The target is a PRTase-CE domain-containing protein from Clostridium beijerinckii, or possibly one domain of it. Its binding site is mostly helical, with contributions from loops and a strand, and mixes hydrophobic, polar and charged side chains.

Target sequence: MNVIGNDDLNNALEIAYSKLMRKAIEKGTRIKGDNTLFAGIGEGGKSGSMISYHFRIMNELSEENFLSDETFKYIEKGLVENIILVDDILSTGSQAKKEIEEITKHVLSLGVKNIFLLTVCGMCDGIKMVEDETKAYVFSAFEYSKDDTVMSLDSRFYEGIAYEKRKIIQNRIKQYGNICNNKMPLGYGGIGALIAMYYRMV

The binder is a nanobody of 118 residues, starting as: QVQLQESGGGLVQAGGSLRLSCAASGSISSLQDMGWYRQAPGKEREFVAAIFNSGITDYADSVKGRFTISRDNAKNTVYLQMNSLKPEDTAVYYCAVFTLSSDDFTYWGQGTQVTVSS

Co-folded model of the target and the binder:
């Protein structure tokens, strides 16, 4: 059973960042404070803003390390080579794709070479879609497939439960998610069902 | 500024074991990832293992089940226990610390040679 709390979020971002740095070392890409800006994404920036704030505080980064109207001038001067985006959850990847494409449109002609995305949790299909369809590399601390979600009756969540009972349990989880979020049942693109499963797993 | 001192390398026969140590000193933030990389002659440096402040570990596929990374936070020291060594494990092993900083993002040790003979 996994519970996502503040300490877990900080540890997850540490893991995701380590994966990013391994890729950077592999590619000979230099990532330094003076050539890199961070930015939060997700839900019009609100959810990403909270996770990016925690990321900044835990890493003792200043606001000057983050994309803003003030720091965009560094991009215009050609000083920024890397943009590292931070989000909490990547499910289908559709929202992340839109935000990456918007940022890419504004910065690649100004010398930015690399766009990276750090997330706490990511669905493998969403990660693949974003990497296939944008310039970004995606690094999630915890990667999940449909086998890890309540949305697949063959998932590990249902191990030891008779198949017909699995359907009943799945339907109750869907109903619970719908009650809690009538706009997006089961959370952000369905990932809320995954997180609820982790809180309920024994 | 972080300084890293590796020790424990040497010559060992295939199937044998070695334990590497890496002591870190200097300015270390609370969010510090420590790990091991290796570089064989004529090859690029490759990831071996990492350990996080949380105690979570990660390994390259080629070493899973044979190598164990661990950490002594009181000593700021990370260890790599290498068992069932194979000739293809022969390399210079580097300790690394990853941090976010306006100055640098990665600190490396000097490296320690591991040679696995048949």
């Amino acid at each position: 059973m996994n519970v996502i709390g503040n300490d877990d979020l900080n540890n997850a971002l540490e893991i995701a960042y380590s994966k990013l740095m391994r890729k950077a070392i592999e590619k000979g890409t230099r990532i330094k404070g003076d050539n890199t800006l961070f930015a939060g994404i997700g839900e019009g920036g609100k959810s990403g803003s909270m996770i990016s704030y925690h990321f900044r505080i835990m890493n003792e980064l200043s606001e000057e390390n983050f994309l803003s109207d003030e720091t965009f001038k560094y991009i215009e001067k050609g000083l920024v080579e890397n943009i590292i985006l931070v989000d909490d959850i990547l499910s289908t990847g559709s929202q992340a794709k839109k935000e990456i494409e918007e940022i890419t449109k504004h910065v690649l002609s100004l010398g930015v070479k690399n766009i990276f995305l750090l997330t706490v949790c990511g669905m493998c299909d969403g990660i693949k879609m974003v990497e296939d369809e944008t310039k970004a590399y995606v690094f999630s601390a915890f990667e999940y497939s449909k086998d890890d979600t309540v949305m697949s009756l063959d998932s590990r969540f249902y191990e030891g439960i008779a198949y017909e009972k699995r359907k009943i349990i799945q339907n109750r989880i869907k109903q619970y998610g719908n009650i809690c979020n009538n706009k997006m049942p089961l959370g952000y693109g369905g990932i809320g069902a995954l997180i609820a499963m982790y809180y309920r797993m024994v | 500024q972080v300084q890293l001192q590796e020790s424990g390398g040497g010559l060992v026969q295939a199937g044998g074991s070695l334990r590497l140590s890496c002591a870190a000193s200097g300015s270390i933030s609370s969010l510090q990832d420590m790990g091991w990389y290796r570089q064989a002659p004529g090859k690029e440096r490759e990831f071996v293992a990492a350990i996080f402040n949380s105690g979570i570990t990660d390994y390259a596929d080629s070493v899973k089940g044979r190598f164990t990374i661990s950490r002594d936070n009181a000593k700021n020291t990370v260890y790599l226990q290498m068992n069932s060594l194979k000739p293809e494990d022969t390399a210079v092993y580097y300790c690394a610390v990853f941090t976010l900083s306006s100055d640098d993002f990665t600190y490396w040790g000097q490296g320690t040679q591991v040679t696995v003979s048949s």

Numbering is sequential along each chain and follows no antibody scheme. All structures and effects here are computed predictions about the interface, not measurements.

## Round 1: S102I

Problem: What happens when S102I puts a branched hydrophobic side chain into the binder's CDR3?

Solution: Predicted affinity decreases. S102 only grazes target G33, and with isoleucine the binder cannot be placed reliably. So faint a contact does not explain the loss. The starting sequence remains the working design.

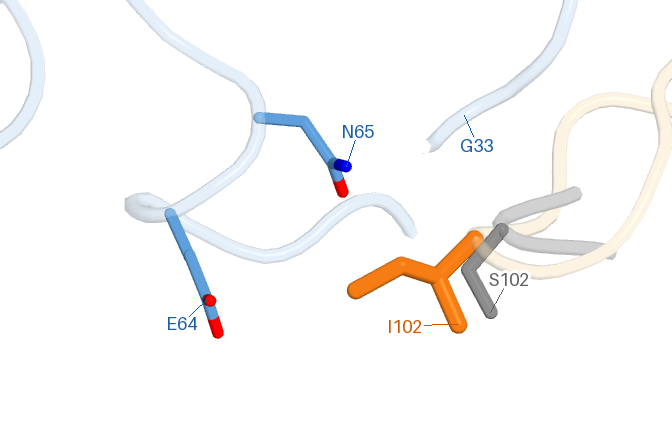
S102I beside target G33, E64 and N65, with the old side chain gray, the new one orange and target residues blue. Only one of the repeated predictions is pictured each time, with dashes for its possible hydrogen bonds; the description keeps to bonds found in a majority of the models.

## Round 2: S54R

Problem: How does the long, positive side chain of S54R fare in CDR2?

Solution: It brings a predicted loss and is dropped. S54 rests against target N11, whereas the variant has no dependable docking position. Arginine may be too bulky here.

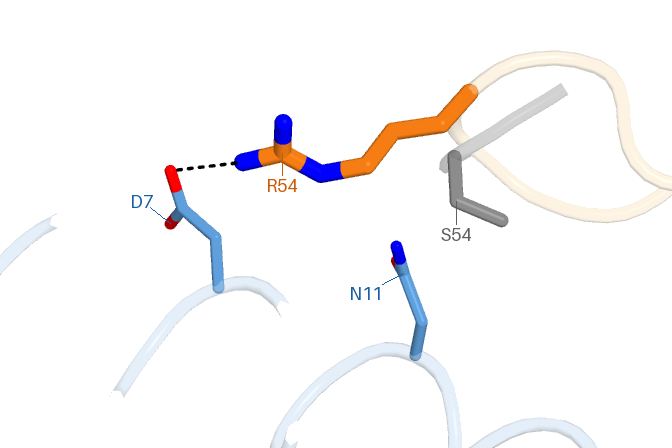
S54R with target D7 and N11.

## Round 3: I56R

Problem: What does arginine do further along CDR2, as I56R?

Solution: Predicted affinity falls, so isoleucine stays. I56 makes a hydrophobic contact with target I15. The variant's placement is uncertain, but a charged group is probably a poor partner for that nonpolar surface.

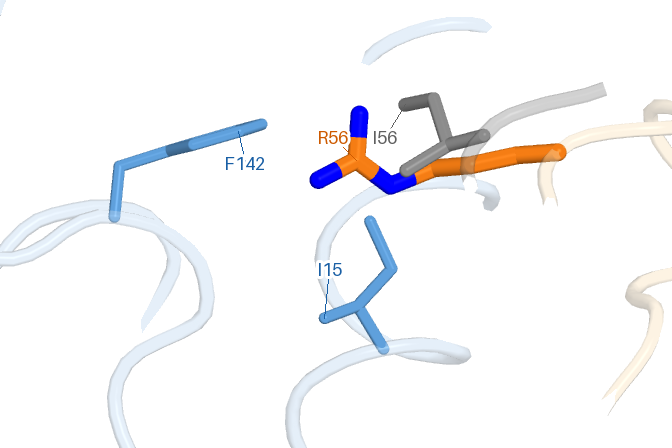
I56R with target I15 and F142.

## Round 4: N53G

Problem: What follows when N53G removes a CDR2 side chain?

Solution: The swap is predicted to be harmful and is not kept. N53 merely brushes target E14, and the variant yields no trustworthy complex. Glycine may loosen the loop, though the contacts cannot establish that.

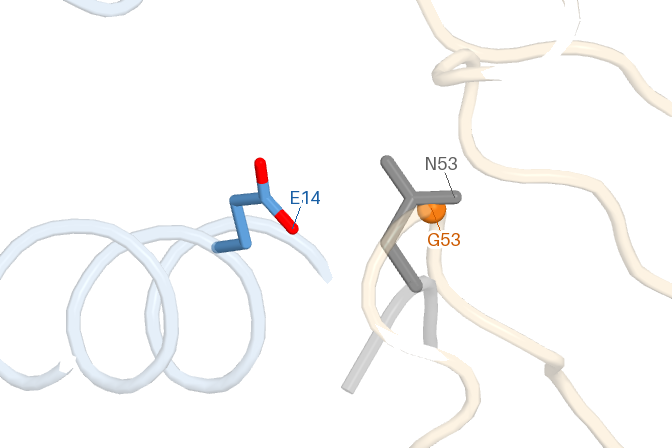
N53G with target E14.

## Round 5: S101Y

Problem: S101Y adds an aromatic ring to CDR3. What is the effect?

Solution: A large predicted loss, and serine stays. S101 has no lasting contact with the target, and the variant has no clear binding mode. Tyrosine might crowd the interface or reshape the loop, but the cause is unresolved.

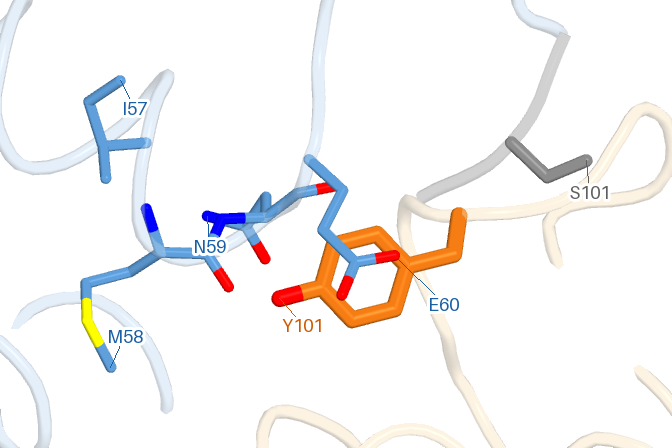
S101Y laid onto the earlier design's pose, with target I57, M58, N59 and E60.

## Round 6: L100N+F105Y

Problem: What if L100N+F105Y makes two CDR3 positions more polar?

Solution: Predicted affinity falls steeply, and both swaps are discarded. L100 sits in a largely hydrophobic pocket of target Y17, F38, F55, N59 and L61, while F105 lies against target I31 and K32. The variant cannot be positioned with confidence. Burying polar groups is a plausible cost, but neither swap can be blamed alone.

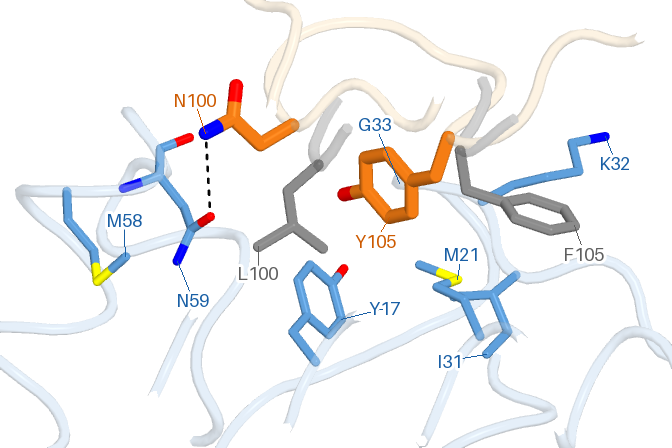
L100N+F105Y with target Y17, M21, I31, K32, G33, M58 and N59.

## Round 7: Q32N+T106A

Problem: Q32N+T106A trims side chains in CDR1 and CDR3. Does that matter?

Solution: The pair is predicted to be harmless, with no real gain, so the working design stands. Before and after, binder position 32 skims target E14 and position 106 skims target M21. Neither original side chain appears to contribute much.

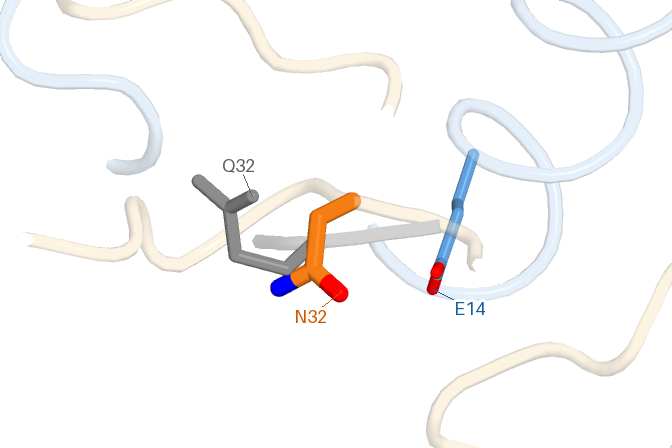
Q32N with target E14.

## Round 8: D58G

Problem: What comes of removing a negative charge from CDR2 with D58G?

Solution: The predicted effect is strongly negative, and aspartate is retained. D58 forms a salt bridge with target R22, which glycine cannot make, and the variant's docking is unreliable. The charge pair probably helps anchor the binder.

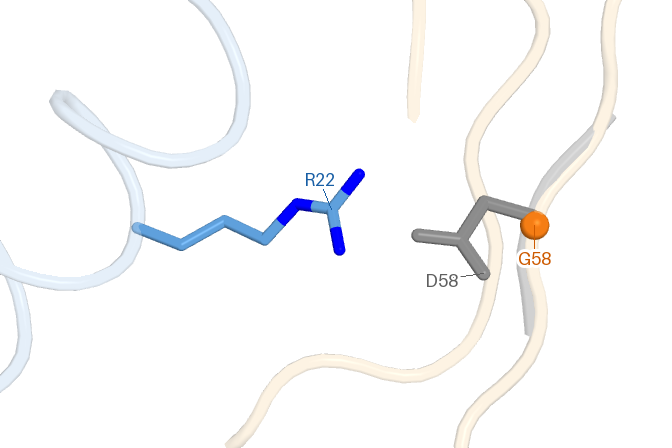
D58G laid onto the earlier design's pose, with target R22.

## Round 9: F52R

Problem: F52R trades a CDR2 ring for a positive charge. Which way does the prediction move?

Solution: Predicted affinity decreases, and the swap is set aside. F52 covers target E14, I15 and S18. Arginine could in principle pair with that glutamate, but no convincing complex emerges. Nonpolar cover seems to suit this patch better.

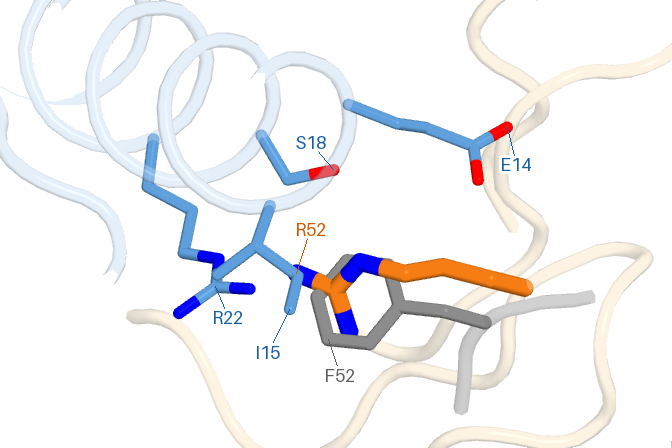
F52R with target E14, I15, S18 and R22.

## Round 10: L100F

Problem: How does CDR3 respond when L100F replaces leucine with an aromatic residue?

Solution: Predicted affinity rises, and L100F enters the working design. Phenylalanine meets the same target residues as leucine: Y17, F38, F55, N59 and L61. Its ring probably fills this aromatic-rich pocket more completely. The gain comes even though binder L31 loses touch with target N59, and binder S54 with target N11.

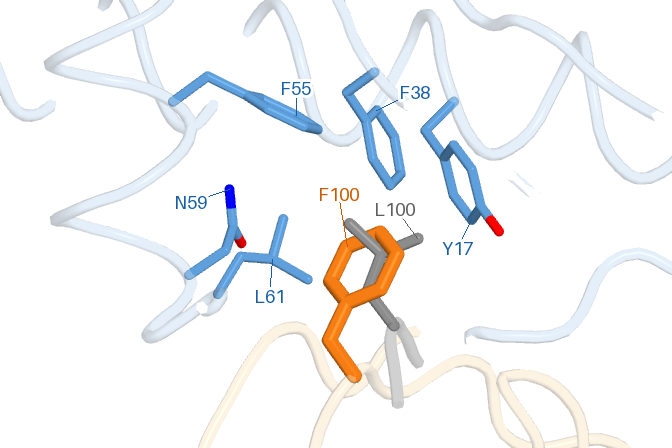
L100F with target Y17, F38, F55, N59 and L61.

## Round 11: F100W

Problem: What does a larger ring system, F100W, do at the same position?

Solution: It produces a large predicted loss, so F100 stays. Tryptophan still touches target Y17, F38, F55, N59 and L61, so the list of partners does not explain the result. The indole may be too large or awkwardly shaped for the pocket.

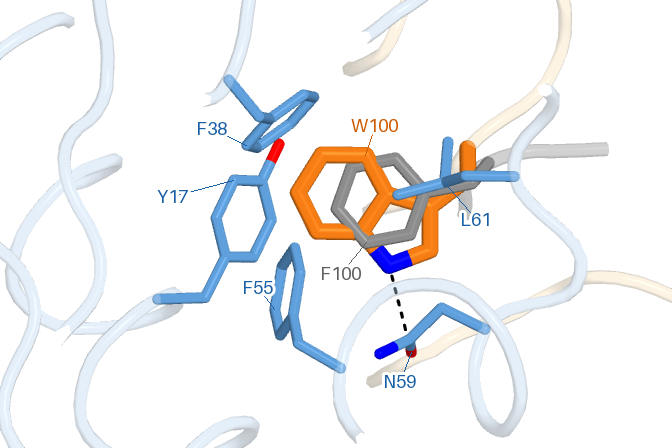
F100W with target Y17, F38, F55, N59 and L61.

## Round 12: N53R

Problem: N53R exchanges a neutral CDR2 amide for arginine. What results?

Solution: A predicted gain, which is carried forward. Where asparagine hardly reached target E14, arginine forms a salt bridge with it. Its length and charge likely both help. Compare F52R next door: the same side chain fares differently there, perhaps because it displaces a hydrophobic contact.

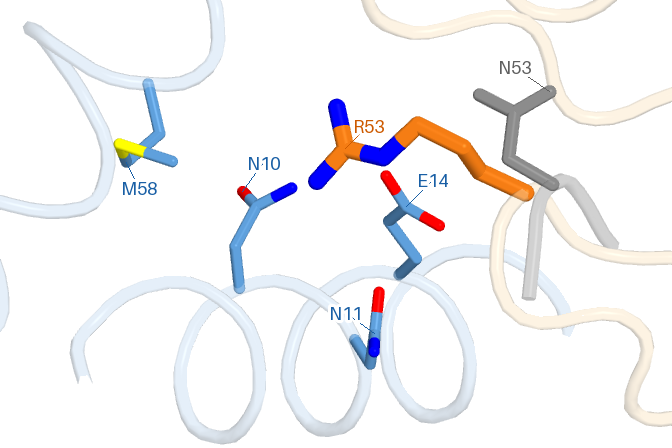
N53R with target N10, N11, E14 and M58.

## Round 13: F52L+T106L

Problem: What happens when F52L+T106L places leucine in both CDR2 and CDR3?

Solution: Predicted affinity increases, and the working design takes both swaps. L52 keeps the contacts with target E14, I15 and S18. L106 settles against target I25, whereas threonine only grazed target M21.

Elsewhere, binder R53 gains a hydrogen bond to the backbone of target M58, binder S54 gains one to target E14, and binder D58 now presses against target R22. Added hydrophobic contact and a resettled CDR2 may both contribute, but the two swaps cannot be credited separately.

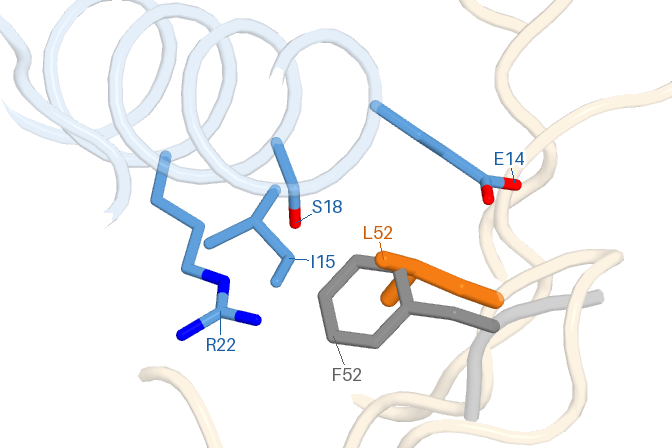
F52L with target E14, I15, S18 and R22.

## Round 14: L106F

Problem: L106F turns the new CDR3 leucine into phenylalanine. How does it compare?

Solution: The predicted effect is negative, and leucine remains. F106 reaches target M21 as well as I25, but binder D58 loses its close packing against target R22. The ring may nudge the binder out of its preferred seating, so touching more of the target need not help.

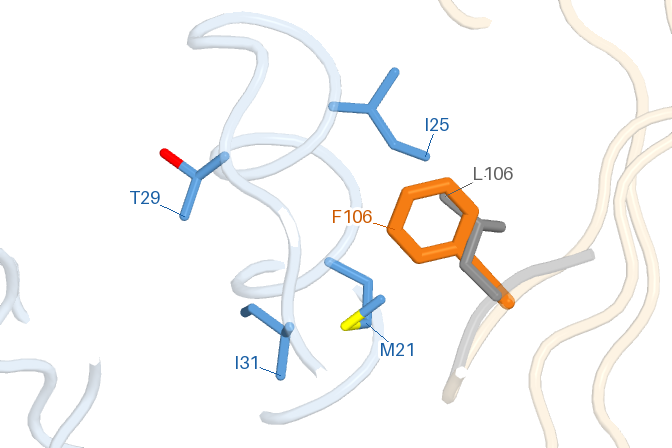
L106F with target M21, I25, T29 and I31.

## Round 15: R53G+F100S

Problem: What is the effect of R53G+F100S, which shrinks residues in CDR2 and CDR3?

Solution: Predicted affinity falls sharply, and neither swap is kept. In the working design, R53 hydrogen-bonds to target E14 through its own backbone and also bonds to the backbone of target M58. Glycine preserves only the E14 bond. F100 at this stage contacts target Y17, F55, N59 and L61, of which serine keeps only N59.

Binder D33 also loses its hydrogen bond to target S18, and binder F98 trades target I25 for Y17. An emptied pocket and a looser CDR2 both fit earlier rounds, but their shares are unknown.

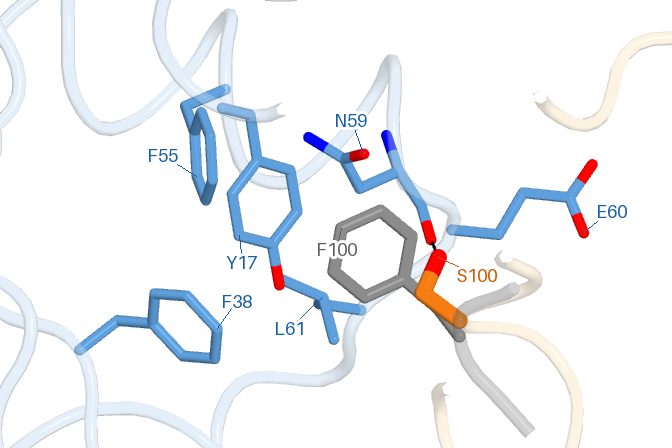
F100S with target Y17, F38, F55, N59, E60 and L61.

## What this target wants

The best design comes from round 13 and carries F52L+N53R+L100F+T106L. It shows a large predicted gain over the start, with a confidently modelled interface.

Final sequence: QVQLQESGGGLVQAGGSLRLSCAASGSISSLQDMGWYRQAPGKEREFVAAILRSGITDYADSVKGRFTISRDNAKNTVYLQMNSLKPEDTAVYYCAVFTFSSDDFLYWGQGTQVTVSS

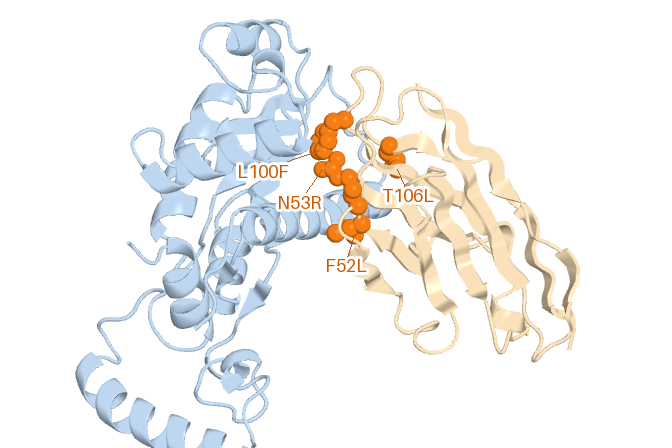
The final complex, with the target pale blue, the binder pale orange and the side chains of F52L+N53R+L100F+T106L as orange spheres.

In CDR3, the predictions favor hydrophobic side chains of well-matched size. Phenylalanine at binder position 100 suits the pocket of target Y17, F55, N59 and L61 better than leucine or tryptophan. Leucine is preferred to phenylalanine at 106, where it joins binder Y37, F98 and W108 around target I25. Binder F105 lies along the target loop from I31 to G33 and binder D104 pairs with target R30, though neither is tested alone.

In CDR2, they favor nonpolar residues at 52 and 56 against target I15, arginine at 53 near target E14 and M58, and aspartate at 58 opposite target R22. They argue against arginine at binder positions 52, 54 and 56, glycine at 53 and 58, the bulkier S101Y and S102I, and probably small polar residues at 100.